Designing an antibody Fv against a DUF7793 domain

An exposed patch of leucine and phenylalanine, bordered by serines and long basic side chains, poses a chemical problem: a binder must cover the greasy surface while finding partners for the polar groups it takes out of water. This mostly helical site belongs to a DUF7793 domain-containing protein from Brumimicrobium. All structures and binding effects described here were inferred by computation, and none was observed experimentally.

Target sequence: MKVIVKKSLGYADVTIYDNDIFHTHVLSAKPLTLEQAKEITNFRMTNMKGRKALMLSTGEDRYIIPTQEALDYIQSTNRAATVKGDAFVIKSLSQRLFIKTVNNLRKMQTPVSFFASNQKAIDWLLRIKS

Starting Fv: VH: EVQLQESGPSLVKPSQTLSLTCSVTGDSVTDGAWSWIRKFPGNKLEYMGYIFDDGSTNYHPSLKSRISITRDTSKNQHYLQLSSVTTEDTATYYCANAIKNYWGEGTLVTVSA VL: DIVLTQSPATLSVTPGDSVSLSCRASQSVSFMLHWYQQKSHESPRLLIKYASTLHSGIPSRFSGSGSGTDFTLSINSVETEDFGMYFCQQLYSDSLTFGGGTKLEIK

Binder residues and substitutions are marked HC (heavy chain) or LC (light chain), and unmarked residues belong to the target. Numbering is sequential along each chain.

The starting Fv was the first working design. It covered L93 with HC Y50, HC F52 and HC I99, and met L97 and F98 with LC M32. HC D53 formed a salt bridge with R96, while LC D94 hydrogen-bonded around S92 and S94. Each variant was built on the working design of the moment and compared with it.

Variant 1. HC D54S/LC L91Y was far less likely to bind, by the model. HC D54 in CDR-H2 had rested against A116, and LC L91 in CDR-L3 against L97. The variant had no reliable pose, so its new contacts were unknown. A tyrosine may have crowded L97, but the lost charge could also have mattered. The working design was unchanged.

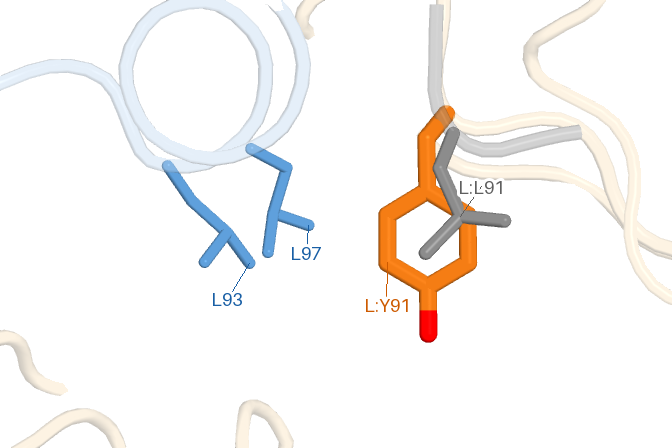
LC L91Y near L93 and L97, overlaid on the earlier pose, with the old side chain gray, the new one orange and target residues blue. Dashes in these pictures mark polar contacts in a single prediction; the text goes by what most predictions agree on, which may be fewer bonds.

Variant 2. HC I99V/LC S93K was predicted to improve binding. In CDR-H3, HC I99 had packed against L93 and L97, whereas the smaller valine only brushed them and K100. In CDR-L3, LC S93 had grazed S94, and the lysine added a faint contact with Y63. These light contacts did not explain the gain, and neither substitution could be credited alone. Both entered the working design.

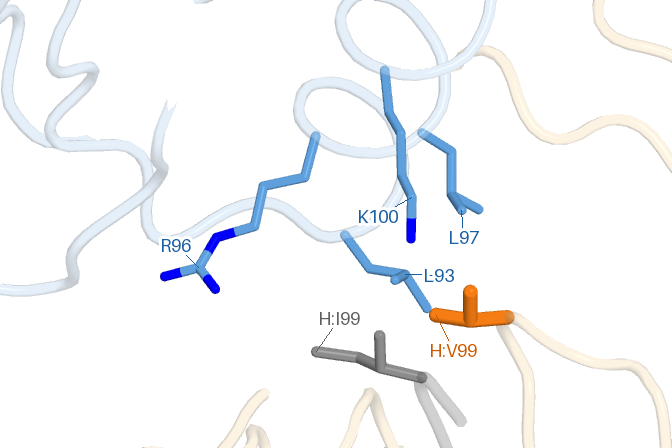
HC I99V beside L93, R96, L97 and K100.

Variant 3. HC D53Y/LC K93Q/LC D94S underperformed badly in silico and was set aside. HC D53 and LC K93 had been making only marginal contacts, but LC D94 had hydrogen-bonded to the S92 and S94 side chains and to the backbone of L93 and S94. No dependable pose emerged. Serine is shorter than aspartate and uncharged, so loss of that network was a plausible cause, though three residues changed together.

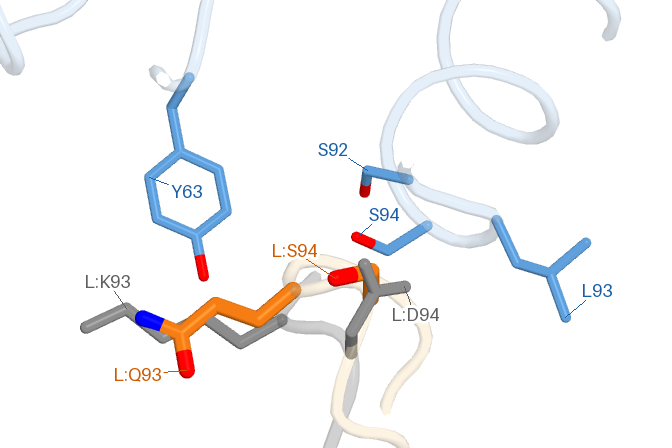
LC K93Q and LC D94S near Y63, S92, L93 and S94, overlaid on the earlier pose.

Variant 4. HC V99L/LC D94K was predicted to be severely damaging. The model could not place this variant with confidence, and it was dropped. The leucine enlarged a residue that had only skimmed the target, while the lysine put a hydrogen-bond donor where LC D94 had offered acceptors. Backbone NH groups at the start of a helix generally suit a carboxylate, making the charge reversal the likelier culprit.

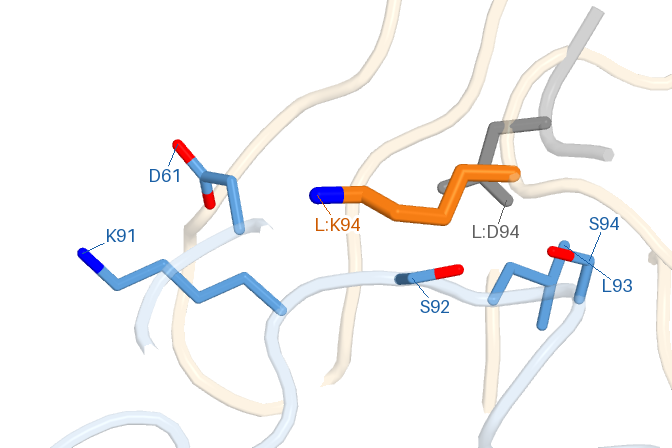
LC D94K near K91, S92, L93 and S94, overlaid on the earlier pose.

Variant 5. HC A98M/HC N101D/LC F31Y outperformed the working design in silico and replaced it. LC F31 in CDR-L1 had lain against F98, T101 and V102. The tyrosine kept F98, packed against P66, T67, Q68 and L71, and hydrogen-bonded to the P66 backbone. Neither new CDR-H3 residue made a steady target contact. The pose shifted: HC D53 now formed a salt bridge with K100, HC D54 paired with R96, and HC N58 met L93, while LC M32 left L97 and LC Y50 lost a hydrogen bond to T101. The added hydroxyl may have anchored this arrangement, although its effect was not isolated.

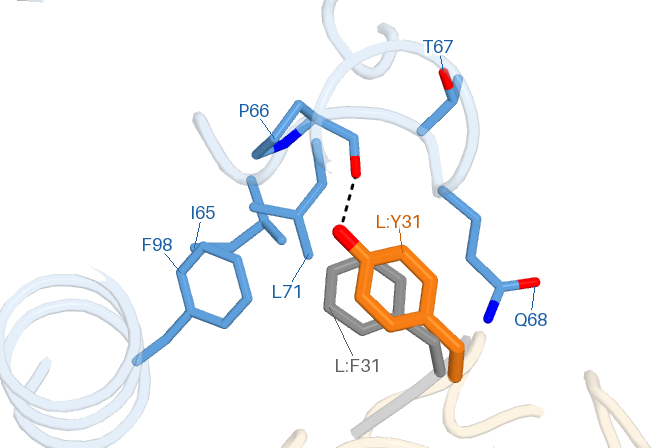
LC F31Y among P66, T67, Q68, L71 and F98, with the old binder overlaid on the new pose.

Variant 6. HC M98A/LC Y31F/LC S95A was predicted to impair binding sharply. Lacking the hydroxyl, LC F31 could not bond to P66 and returned to F98, T101 and V102, also touching L105. HC A98 grazed L93, and LC position 95 had no steady contact before or after. The pose shifted again, costing the salt bridges from HC D53 and HC D54. This fitted the idea of a tyrosine anchor without proving it, and the working design stood.

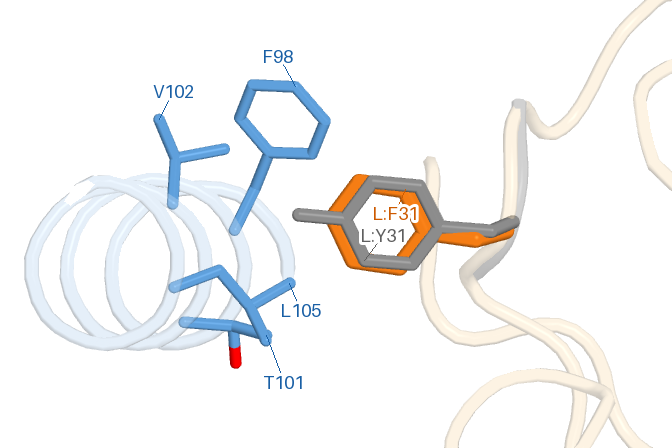
LC Y31F near F98, T101, V102 and L105, with the old binder overlaid on the new pose.

Variant 7. LC Y50K alone made the Fv much less likely to bind, by the model. This CDR-L2 tyrosine had packed against F98 and T101, whereas the lysine touched F98 and V102. The binder moved, gaining some contacts but pulling LC Y31 away from P66 and T67. A flexible, charged chain was probably a poor replacement for a broad ring on this helix face, and the tyrosine was retained.

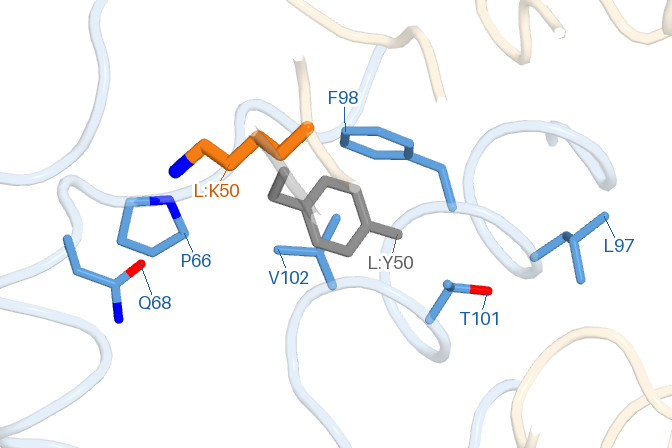
LC Y50K with Q68, F98, T101 and V102.

Variant 8. HC N58D underperformed in silico and was not kept. Both the asparagine and the aspartate in CDR-H2 packed against L93, but elsewhere LC Y31 lost L71 and LC Y50 lost T101. The two side chains are nearly the same shape, so the penalty may have come from placing a charge against a leucine, which cannot compensate for its lost water.

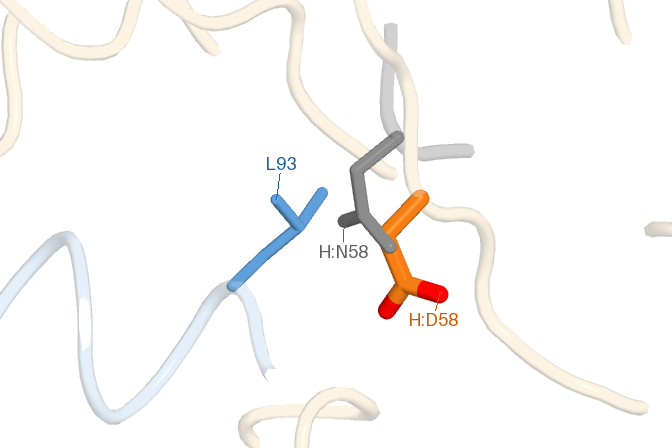
HC N58D beside L93.

Variant 9. For HC D53I/HC K100I, the model predicted heavy damage to binding. HC D53 had formed a salt bridge with the target's K100, while the binder's own HC K100 had only brushed N104. No trustworthy pose was found. Isoleucine cannot pair with a lysine's charge, which offered one explanation, but the CDR-H3 change could have contributed. Both were discarded.

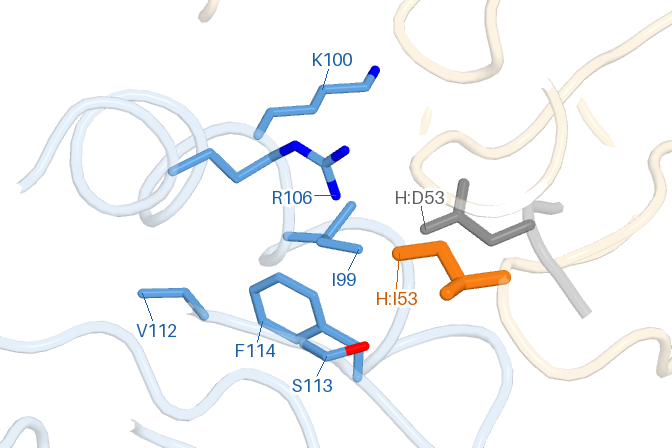
HC D53I near K100, R106 and F114.

Variant 10. LC Y50H was predicted to weaken binding greatly. The histidine kept the tyrosine's contact with F98 but not with T101. LC Y31 also lost L71 and LC M32 lost I65, and new contacts from LC H34 and LC K49 to T101 evidently did not compensate. Together with the lysine result, this suggested that the position needed a large, mostly nonpolar ring. LC Y50 stayed.

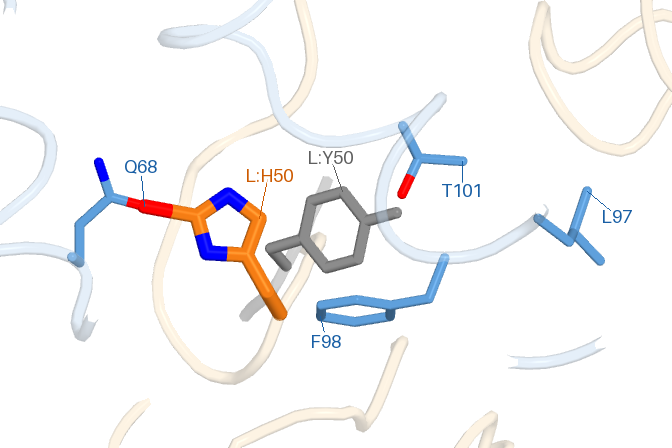
LC Y50H near Q68, L97, F98 and T101.

Variant 11. HC M98A/HC V99I was less likely to bind, by the model. Both CDR-H3 positions reverted to their starting residues. The alanine packed against L97, where the methionine had made no steady contact, and the isoleucine added L97 to the valine's contacts with K100 and N104. Extra contact thus came with a poorer prediction, for no evident reason. The working design kept HC M98 and HC V99.

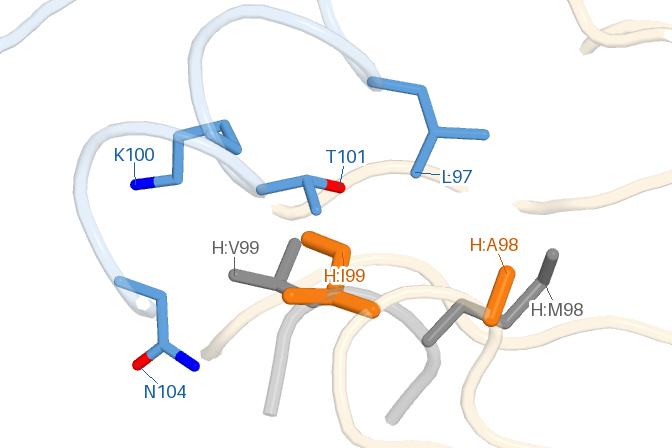
HC M98A and HC V99I near L97, K100, T101 and N104.

Variant 12. HC D54F/LC A51F fell far behind the working design in silico. The first substitution removed the carboxylate that paired with R96, and the second put a bulky ring at a CDR-L2 position with no steady target contact. The model settled on no convincing pose. Either the lost salt bridge or crowding next to LC Y50 could have been responsible, and neither change was adopted.

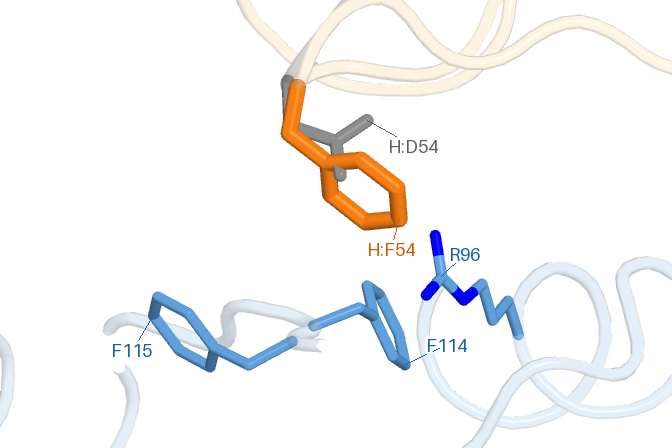
HC D54F near R96, F114 and F115, overlaid on the earlier pose.

Variant 13. HC S56L/LC Y31S/LC Y50F was predicted to be strongly damaging. HC S56 had hydrogen-bonded to R96, but the leucine merely skimmed K91 and R96. Serine at LC position 31 lost all the tyrosine's steady contacts, suggesting that a hydroxyl needed the ring's reach to be useful there. LC F50 still packed against F98 and T101, making it the least obvious suspect. The working design remained in place.

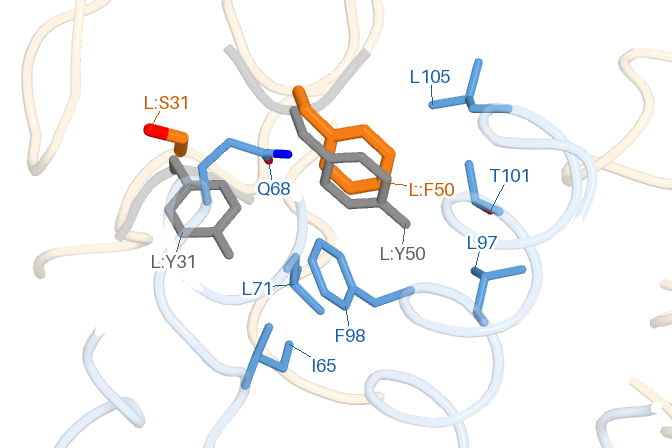
LC Y31S and LC Y50F with Q68, L71, F98 and T101.

Variant 14. With LC D94L alone, binding became far less likely, by the model. No credible pose remained, and the aspartate was kept. Leucine has a similar branched shape but cannot accept hydrogen bonds from S92, S94 or the neighboring backbone. This single substitution supported the reading that the serine and lysine variants had also suffered from losing the carboxylate.

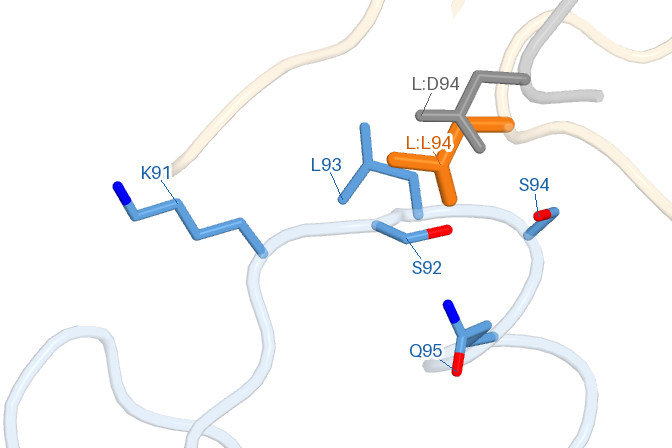
LC D94L near S92, L93, S94 and Q95, overlaid on the earlier pose.

Variant 15. HC Y50A was predicted to be advantageous and joined the working design. The CDR-H2 tyrosine had packed against L93 and hydrogen-bonded to its backbone, whereas the alanine hardly reached it. Elsewhere, LC Y50 gained a hydrogen bond to the F98 backbone. Removing the ring may have relieved crowding around L93 and let the Fv settle, so even a residue with apparently good contacts could be worth shrinking.

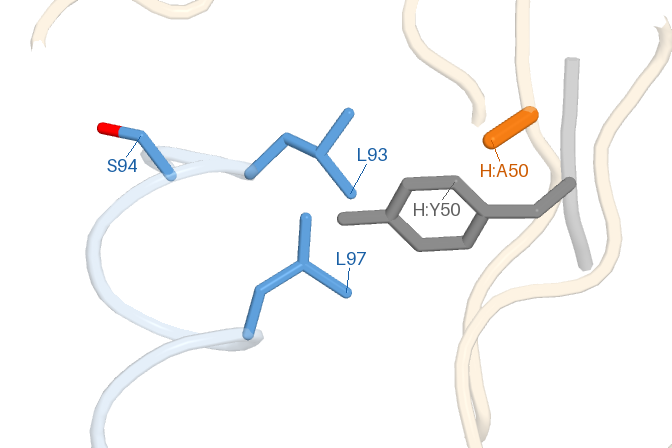
HC Y50A beside L93, S94 and L97.

Variant 16. LC Y31F/LC Y92F/LC D94T was predicted to impair binding severely, and was rejected. It gave no reliable pose. The substitutions removed the hydroxyl that bonded to P66 and the carboxylate that gripped the S92 to S94 segment, either of which might have accounted for the result. LC Y92 had packed against Y63 and bonded to S94 through its own backbone, roles that phenylalanine could in principle fill.

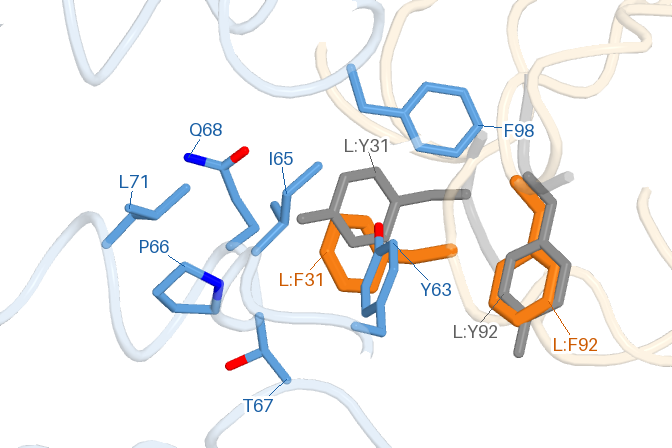
LC Y31F and LC Y92F with Y63, P66, Q68, L71 and F98.

Variant 17. HC D31E/HC F52I underperformed by a wide margin in silico. HC D31 in CDR-H1 had formed a salt bridge with K100, and HC F52 had spanned L93, R96 and F114. The variant could not be positioned with confidence. Glutamate preserved the charge while isoleucine gave up the flat ring, so the latter seemed the likelier cause, though they were not tested apart. Neither was carried forward.

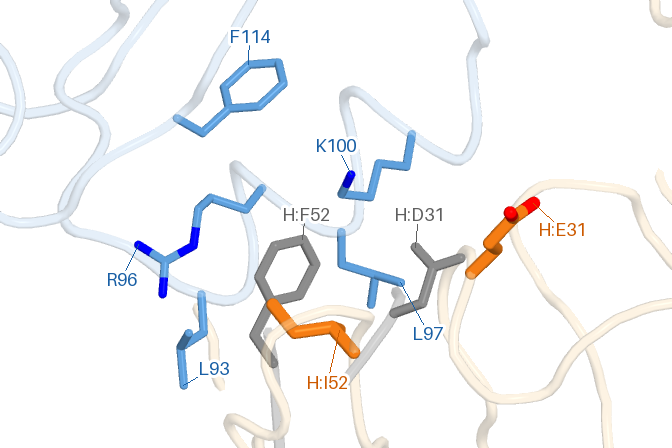
HC D31E and HC F52I near L93, R96, K100 and F114.

The best design overall was variant 15, carrying HC Y50A/HC A98M/HC I99V/HC N101D/LC F31Y/LC S93K. It had a confidently modelled interface and was predicted to be far more likely to bind than the starting Fv.

Final Fv: VH: EVQLQESGPSLVKPSQTLSLTCSVTGDSVTDGAWSWIRKFPGNKLEYMGAIFDDGSTNYHPSLKSRISITRDTSKNQHYLQLSSVTTEDTATYYCANMVKDYWGEGTLVTVSA VL: DIVLTQSPATLSVTPGDSVSLSCRASQSVSYMLHWYQQKSHESPRLLIKYASTLHSGIPSRFSGSGSGTDFTLSINSVETEDFGMYFCQQLYKDSLTFGGGTKLEIK

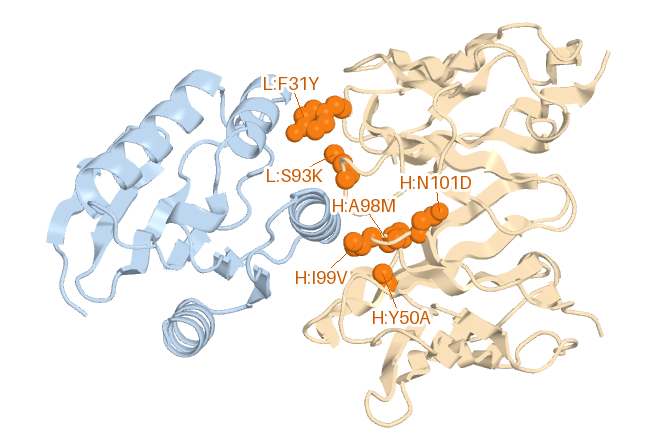
The final complex, with the target pale blue, the binder pale orange and side chains that differ from the start as orange spheres.

For this target, the predictions favored nonpolar cover over L93, L97 and F98, with polar partners around it. The clearest preferences, each tested by single substitutions, were aspartate at LC 94 for the S92 to S94 segment, tyrosine at LC 50 against F98 and T101, neutral asparagine at HC 58, and alanine over tyrosine at HC 50. Combined substitutions and modelled contacts also pointed to tyrosine at LC 31 for the P66 backbone, an aromatic ring at HC 52, and methionine and valine at HC 98 and HC 99. On the basic rim, they favored acids at HC 31 and HC 53 for K100, and HC D54 with HC S56 for R96. The predictions argued against removing these polar partners, putting lysine or histidine at LC 50, or pressing a charge or excess bulk against L93.